The target was Sjogrens syndrome scleroderma autoantigen 1 from Thermoprotei, or possibly one domain of it.

Target sequence: MVNNLGEEVNVNMSSEKVIKKMANLLRAGATLLSYSCPICKSPLFRLKSGEVICPKCGKRVFIVKDEMEERKVYLGLMLKNLEETILSKVNEINLIISKRNVDEIDDYVKLLIDLLEVLERVTKLSERVR

Starting minibinder: NNATKAEEEAMALQEKKDLKEGLELLARQIREFLAHPEELSPSLVKVFKRILKMTERIIRRLEREIAAMQ

Here is the predicted structure of the unmutated complex.
Amino acid sequence: MVNNLGEEVNVNMSSEKVIKKMANLLRAGATLLSYSCPICKSPLFRLKSGEVICPKCGKRVFIVKDEMEERKVYLGLMLKNLEETILSKVNEINLIISKRNVDEIDDYVKLLIDLLEVLERVTKLSERVR
Amino acid sequence: NNATKAEEEAMALQEKKDLKEGLELLARQIREFLAHPEELSPSLVKVFKRILKMTERIIRRLEREIAAMQ
């Protein structure tokens, strides 16, 4: 039963460190939630204060009062993260375009169309979940 | 509870403003390319115009959403 502890530790921060954080949260009365952090896939915990936190990345989320609000918070976080990711990629492509000759940018410009189509859709969904 | 709700709305408003600002930077860059269309292929001009229209559409939606939140 200890193979998991010794097998893979090199993914990111120490698994042992995260496990201790989870144990401390449970000891303090936090509740393990049924869904995971959209960024790092770590289990999410609800503190007694109502705050939802990811013990791996330490990000604080909105205060959650019931199960329905938990689902809305999770979905909203996922959509916000996706918006930020897409905009980051748009910015990277725009920088590439600004540095290259016009003969070299066709594929990047086509990718930009696709990213903007997705971004428009995600921003609409994010507003509906808000 | 009302203070927490106000803080959440202020964060959401700022996030929309930041997204709009990022798209405005993109639109400015595309307009710079289109200012000299003779240096672009006809197909590239067409695609840049499409990108600009898409970007402006998203910006107008964000502007309406921002206005509704204020």

All structures and binding changes here were computed rather than measured, and reflect how a structure prediction model rated each variant's interface.

## Variant 1: positions 47 and 54

The binder received glutamate in place of Val47, which lay against the target's Val109 and Ile113, and isoleucine in place of Met54, which touched target Ile113, Leu116 and Glu117. The pair scored far above the starting design and became the reference.

Glu47 kept valine's partners and added target Lys110, whose charge may have offset nearby Asp106. Ile54 gave up Ile113, while binder Ile51 reached target Leu116. This comparison could not divide the credit.

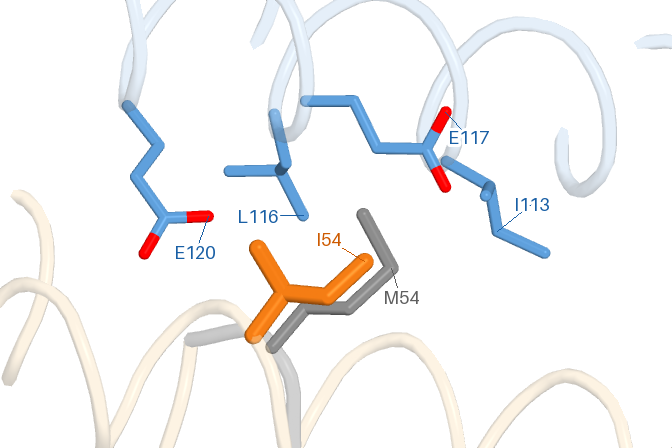
Isoleucine (orange) in place of Met54 (gray), with target Ile113, Leu116, Glu117 and Glu120 in blue. Here and below, any dashes link polar atoms that lie close in one sampled model; a bond that most other predictions lack is treated as absent in the text.

## Variant 2: positions 29 and 54

Alanine went in place of Gln29, which hydrogen-bonded to target Asn94, and threonine in place of Ile54, which rested on target Leu116 and Glu117. This variant underperformed badly in silico.

The model could not place it reliably. Losing the amide, putting a polar group against leucine, or both could have been responsible.

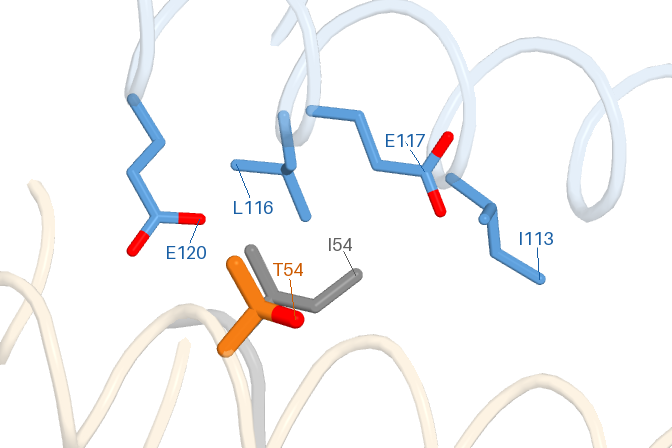
Threonine in place of Ile54, overlaid on the reference pose beside target Ile113, Leu116 and Glu117.

## Variant 3: position 58

Methionine was tried in place of Ile58, a neighbor of target Glu120. It scored about level with the reference and was not kept.

The longer chain also reached target Leu116 and Leu119, but the cost of ordering a flexible methionine may have canceled the extra packing.

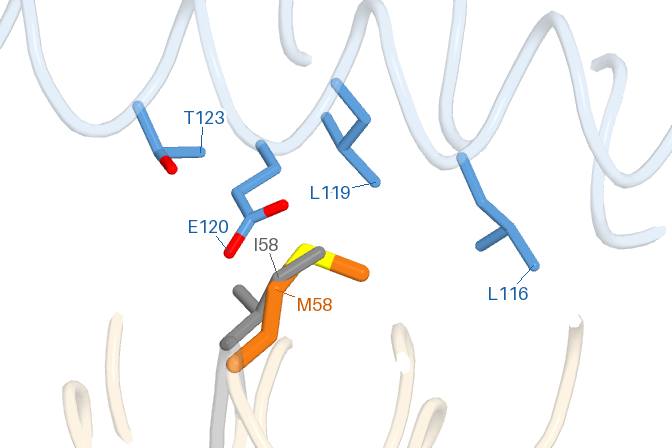
Methionine in place of Ile58, with target Leu116, Leu119 and Glu120.

## Variant 4: positions 18 and 43

This variant carried asparagine in place of Asp18 and threonine in place of Ser43. Neither original residue touched the target consistently. By the model it was more likely to bind, and both substitutions entered the reference.

Asn18 only grazed target Leu87 and Thr43 found no lasting partner, although binder Leu23 now met target Leu119. These small changes did not clearly explain the gain.

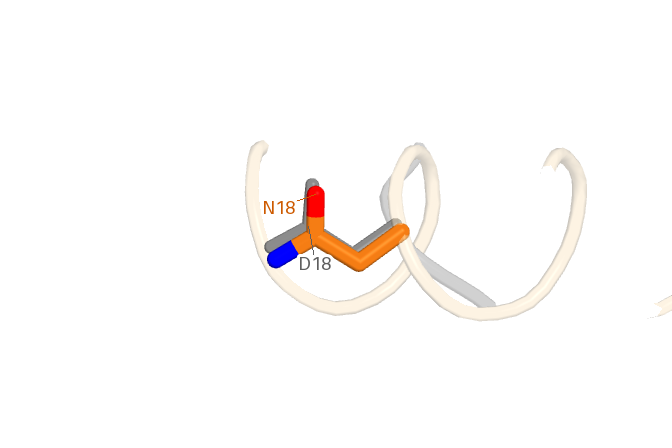
Asparagine in place of Asp18, with no target residue near enough to show.

## Variant 5: position 19

Glutamate went in place of Leu19, which sat against target Leu87. The substitution was predicted to destabilize the complex and was dropped.

Glu19 still touched Leu87 but lay near the target's acidic Glu83, and binder Lys16 lost its salt bridge to target Glu127. Charge repulsion and a poorer hydrophobic match probably both contributed.

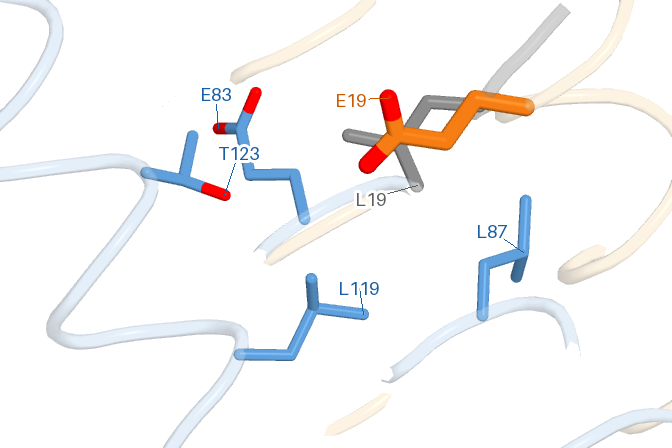
Glutamate in place of Leu19, with target Glu83, Leu87 and Leu119.

## Variant 6: positions 26 and 40

Alanine in place of Leu26 was combined with methionine in place of Leu40. Leu26 had contacted target Asn94 and Leu116, while Leu40, in the binder's loop, just brushed target Val102. The result scored far below the reference.

No dependable binding arrangement emerged. A cavity left by shortening Leu26 was a plausible cause, though the loop substitution could not be excluded.

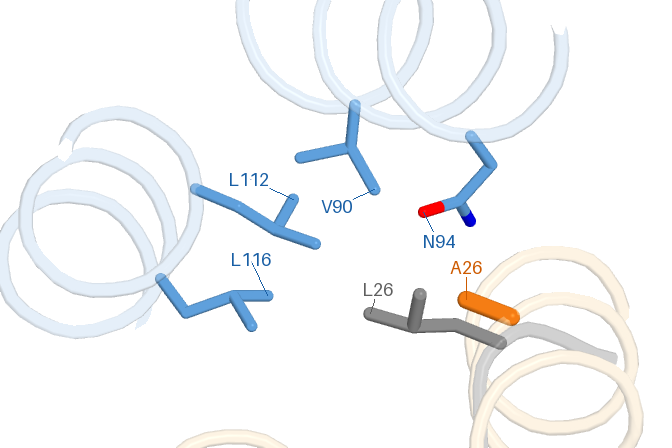
Alanine in place of Leu26, with target Asn94, Leu112 and Leu116.

## Variant 7: position 29

Next came asparagine in place of Gln29, which hydrogen-bonded to target Asn94, including its backbone. This variant outperformed the reference in silico and replaced it.

Asn29 nestled against Asn94 and hydrogen-bonded to both it and target Ser98. Being one methylene shorter, asparagine apparently held its amide at a better distance from this polar patch.

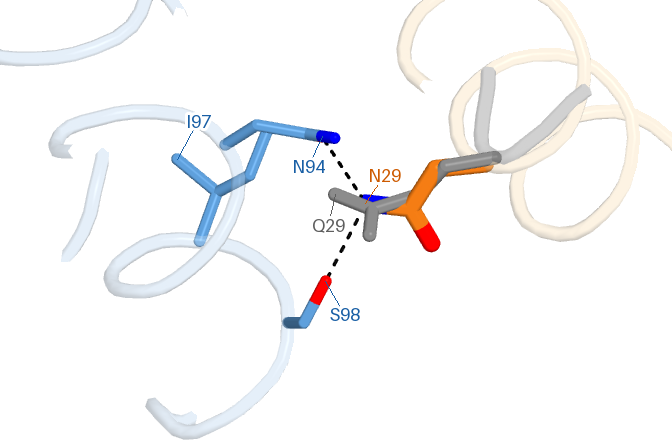
Asparagine in place of Gln29, with target Asn94, Ile97 and Ser98.

## Variant 8: position 51

Proline was put in place of Ile51, which lay in the binder's second helix against target Leu112, Ile113 and Leu116. The model judged it less likely to bind.

Pro51 no longer reached Leu116, and binder Glu47 slipped off target Val109 and Ile113. Proline lacks the backbone hydrogen used in helical bonding, so local distortion may have compounded the lost packing.

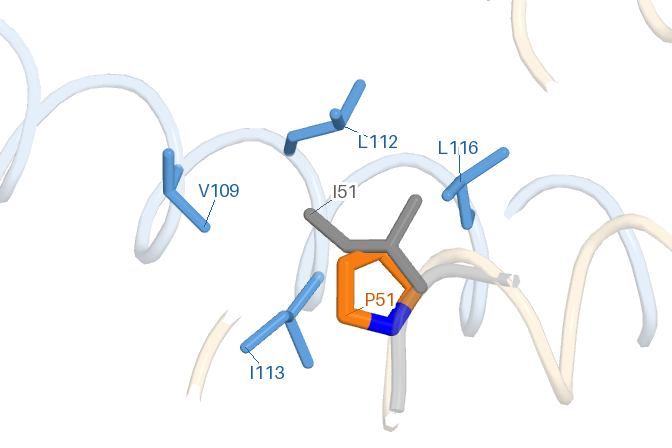
Proline in place of Ile51, with target Leu112, Ile113 and Leu116.

## Variant 9: positions 23 and 26

The first helix received alanine in place of Leu23, which touched target Leu119, and methionine in place of Leu26, which met target Asn94, Leu112 and Leu116. Together they were predicted to destabilize the complex severely.

The binder's placement was too uncertain to read contacts from. These leucines sat about a turn apart, so changing both may have disrupted a continuous hydrophobic ridge.

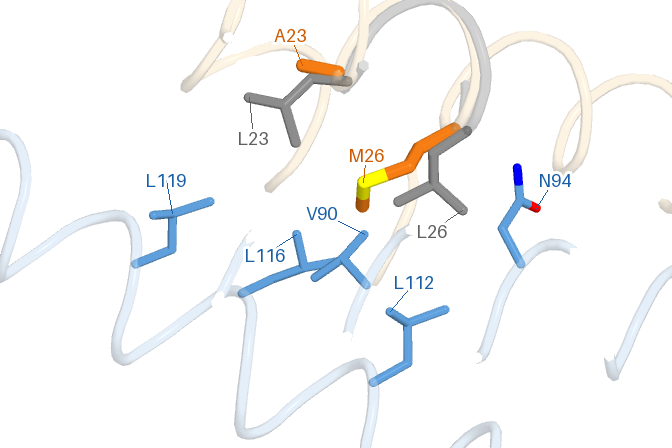
Alanine in place of Leu23 and methionine in place of Leu26, overlaid on the reference pose near target Asn94, Leu116 and Leu119.

## Variant 10: positions 23 and 50

Here methionine stood in place of Leu23, the partner of target Leu119, and serine in place of Arg50, which leaned on target Ile113 and formed a salt bridge with Glu117. The variant scored below the reference by a wide margin.

Met23 kept Leu119 and added target Leu116, whereas Ser50 made no consistent contact. That pointed toward the loss of arginine's reach and charge, without clearing the methionine.

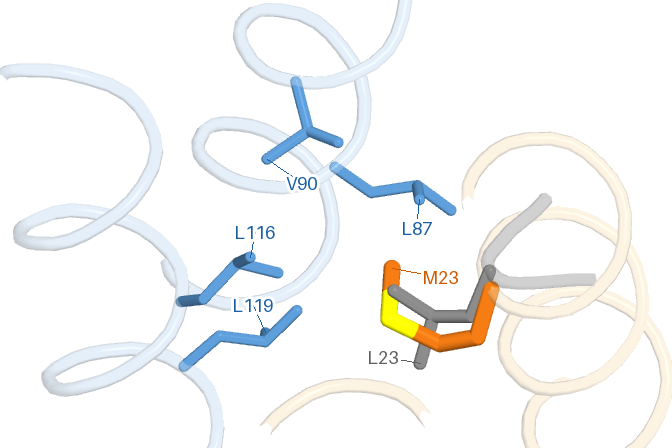
Methionine in place of Leu23, with target Leu87, Leu116 and Leu119.

## Variant 11: positions 33 and 69

Valine went in place of Phe33, which covered target Ile97 and Val102, and aspartate in place of Met69, which lay along target Arg130. By the model, binding became much less likely.

Val33 fell out of contact, and binder Asn29 lost its hydrogen bond to target Asn94. Asp69 formed a salt bridge with Arg130. Valine may have been too short, or the new ion pair a poor trade for methionine's packing.

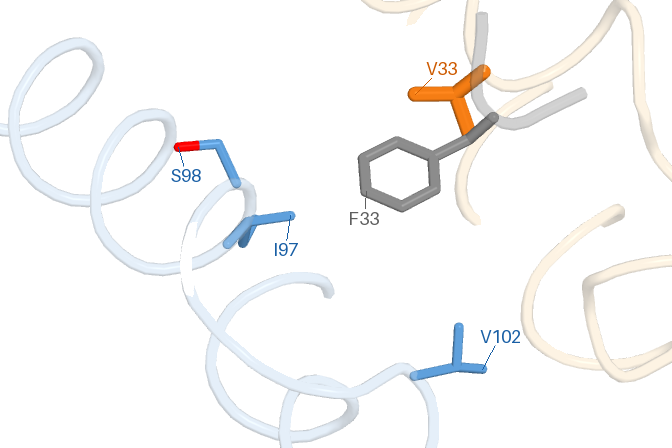
Valine in place of Phe33, with target Ile97, Ser98 and Val102.

## Variant 12: position 54

The original methionine returned in place of Ile54, which contacted target Leu116 and Glu117. Predicted stability was essentially unchanged, and the reference kept isoleucine.

Met54 touched target Ile113 and Leu116, so either hydrophobic residue seemed adequate. This suggested that Glu47 drove much of the gain in variant 1, although the surrounding sequence had since changed.

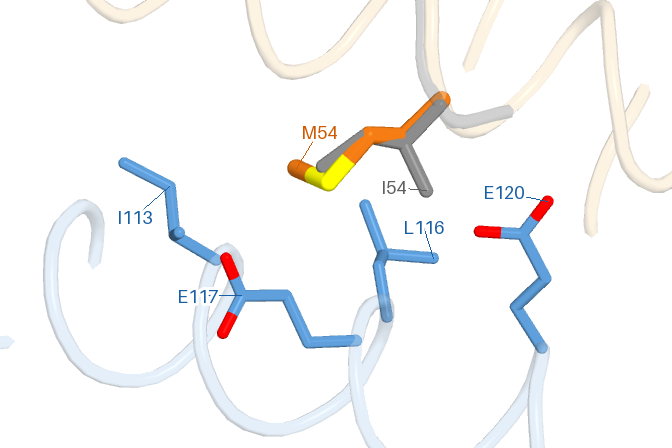
Methionine in place of Ile54, with target Ile113, Leu116 and Glu117.

## Variant 13: positions 19 and 48

Asparagine in place of Leu19 was paired with tyrosine in place of Phe48. The leucine had touched target Leu87 and Leu119, and the phenylalanine target Val109. The combination greatly underperformed in silico.

Asn19 retained only Leu87, while Tyr48 stayed on Val109. Binder Arg61 took over from Lys16 in pairing with target Glu127. As in variant 5, a polar residue at position 19 probably suited the leucine patch poorly, though tyrosine's hydroxyl may also have hurt.

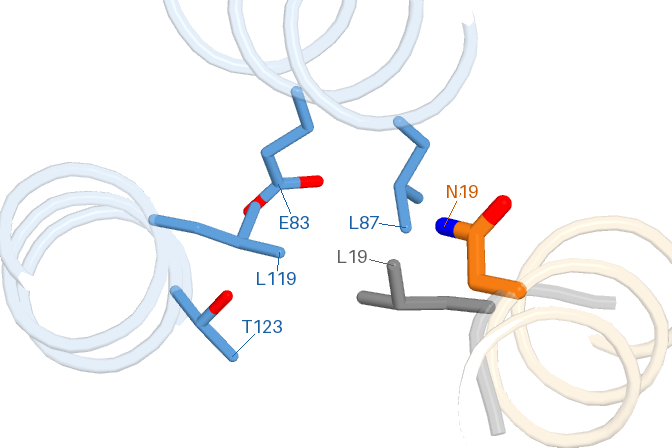
Asparagine in place of Leu19, with target Glu83, Leu87 and Leu119.

## Variant 14: positions 33 and 55

Lysine was introduced in place of Phe33, which rested on target Ile97 and Val102, along with serine in place of Thr55, which skimmed target Leu116. The variant scored on a par with the reference and was not adopted.

Lys33 still reached Ile97, and Ser55 remained marginal. Lysine's long aliphatic stem may have supplied packing that valine could not, suggesting that reach mattered more than aromaticity.

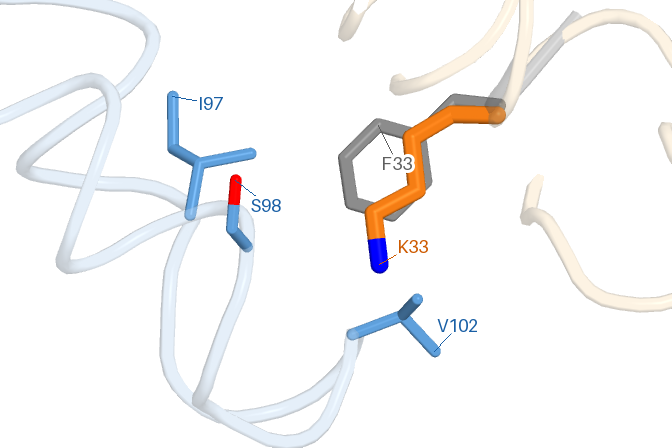
Lysine in place of Phe33, with target Ile97, Ser98 and Val102.

## Variant 15: position 30

Alanine went in place of Ile30, which made only glancing contact with target Ile97. The model found binding about equally likely, so the reference stood.

Ala30 had no regular partner, but binder Phe33 gained target Ile105, and binder Phe48 gained Ile97 and Ile105. The neighboring rings may have compensated for the smaller side chain.

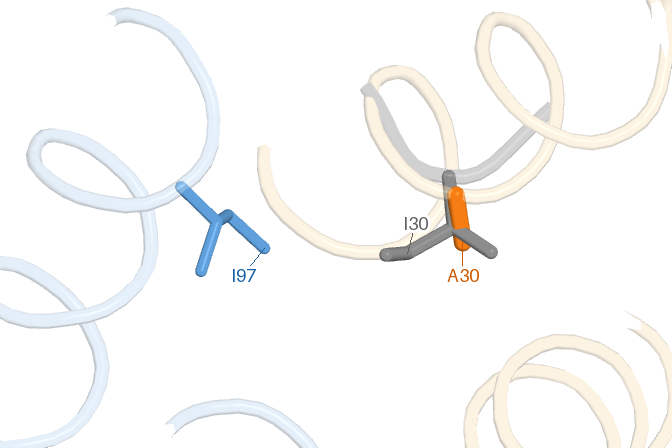
Alanine in place of Ile30, with target Ile97.

## Variant 16: positions 44 and 65

The second helix took tyrosine in place of Leu44, which fitted among target Val102, Ile105 and Val109, and lysine in place of Glu65, which touched the like-charged target Glu127. This variant scored far below the reference.

The model settled on no trustworthy complex. Lysine would be expected to suit Glu127, making crowding by tyrosine the likelier cause, but neither substitution was tested alone.

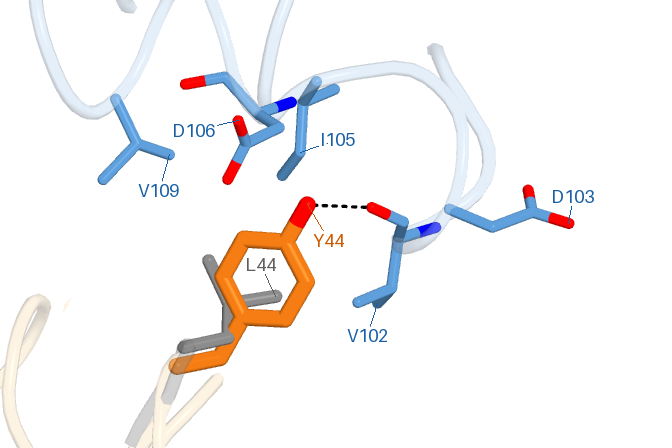
Tyrosine in place of Leu44, with target Val102, Ile105 and Val109.

## What the predictions favored

The best design was variant 7, which scored far above the start and carried Asn18, Asn29, Thr43, Glu47 and Ile54.

Final sequence: NNATKAEEEAMALQEKKNLKEGLELLARNIREFLAHPEELSPTLVKEFKRILKITERIIRRLEREIAAMQ

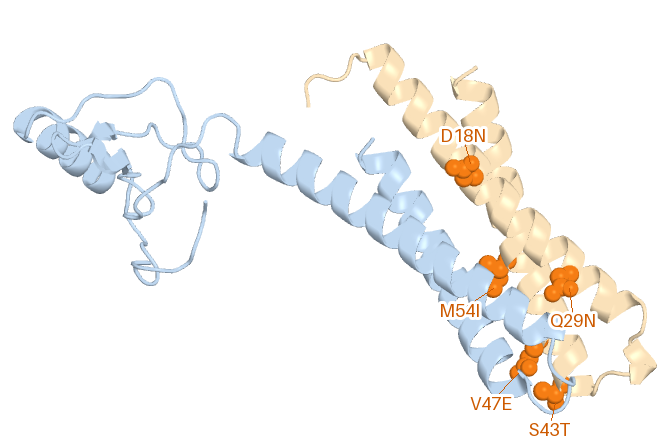
The final complex, with the target pale blue, the binder pale orange and the side chains that differ from the start as orange spheres.

The predictions favored a hydrophobic face spanning both binder helices. Leucines at 19, 23 and 26 covered target Leu87, Leu112, Leu116 and Leu119, while binder Leu44, Phe48 and Ile51 followed the target surface from Val102 to Leu116. Position 54 accepted isoleucine or methionine, and position 33 seemed to need enough length to reach target Ile97.

Around that core, the model preferred asparagine at 29, facing target Asn94 and Ser98. Paired substitutions gave less direct support to arginine at 50 opposite target Glu117, glutamate at 47, and Asn18 together with Thr43. Positions 30, 55 and 58 tolerated the substitutions tried.

The predictions argued against glutamate at 19 and proline at 51 and, less certainly, against shrinking the core leucines, making core positions polar or putting a bulky ring at 44. An added contact or salt bridge did not by itself ensure better predicted binding.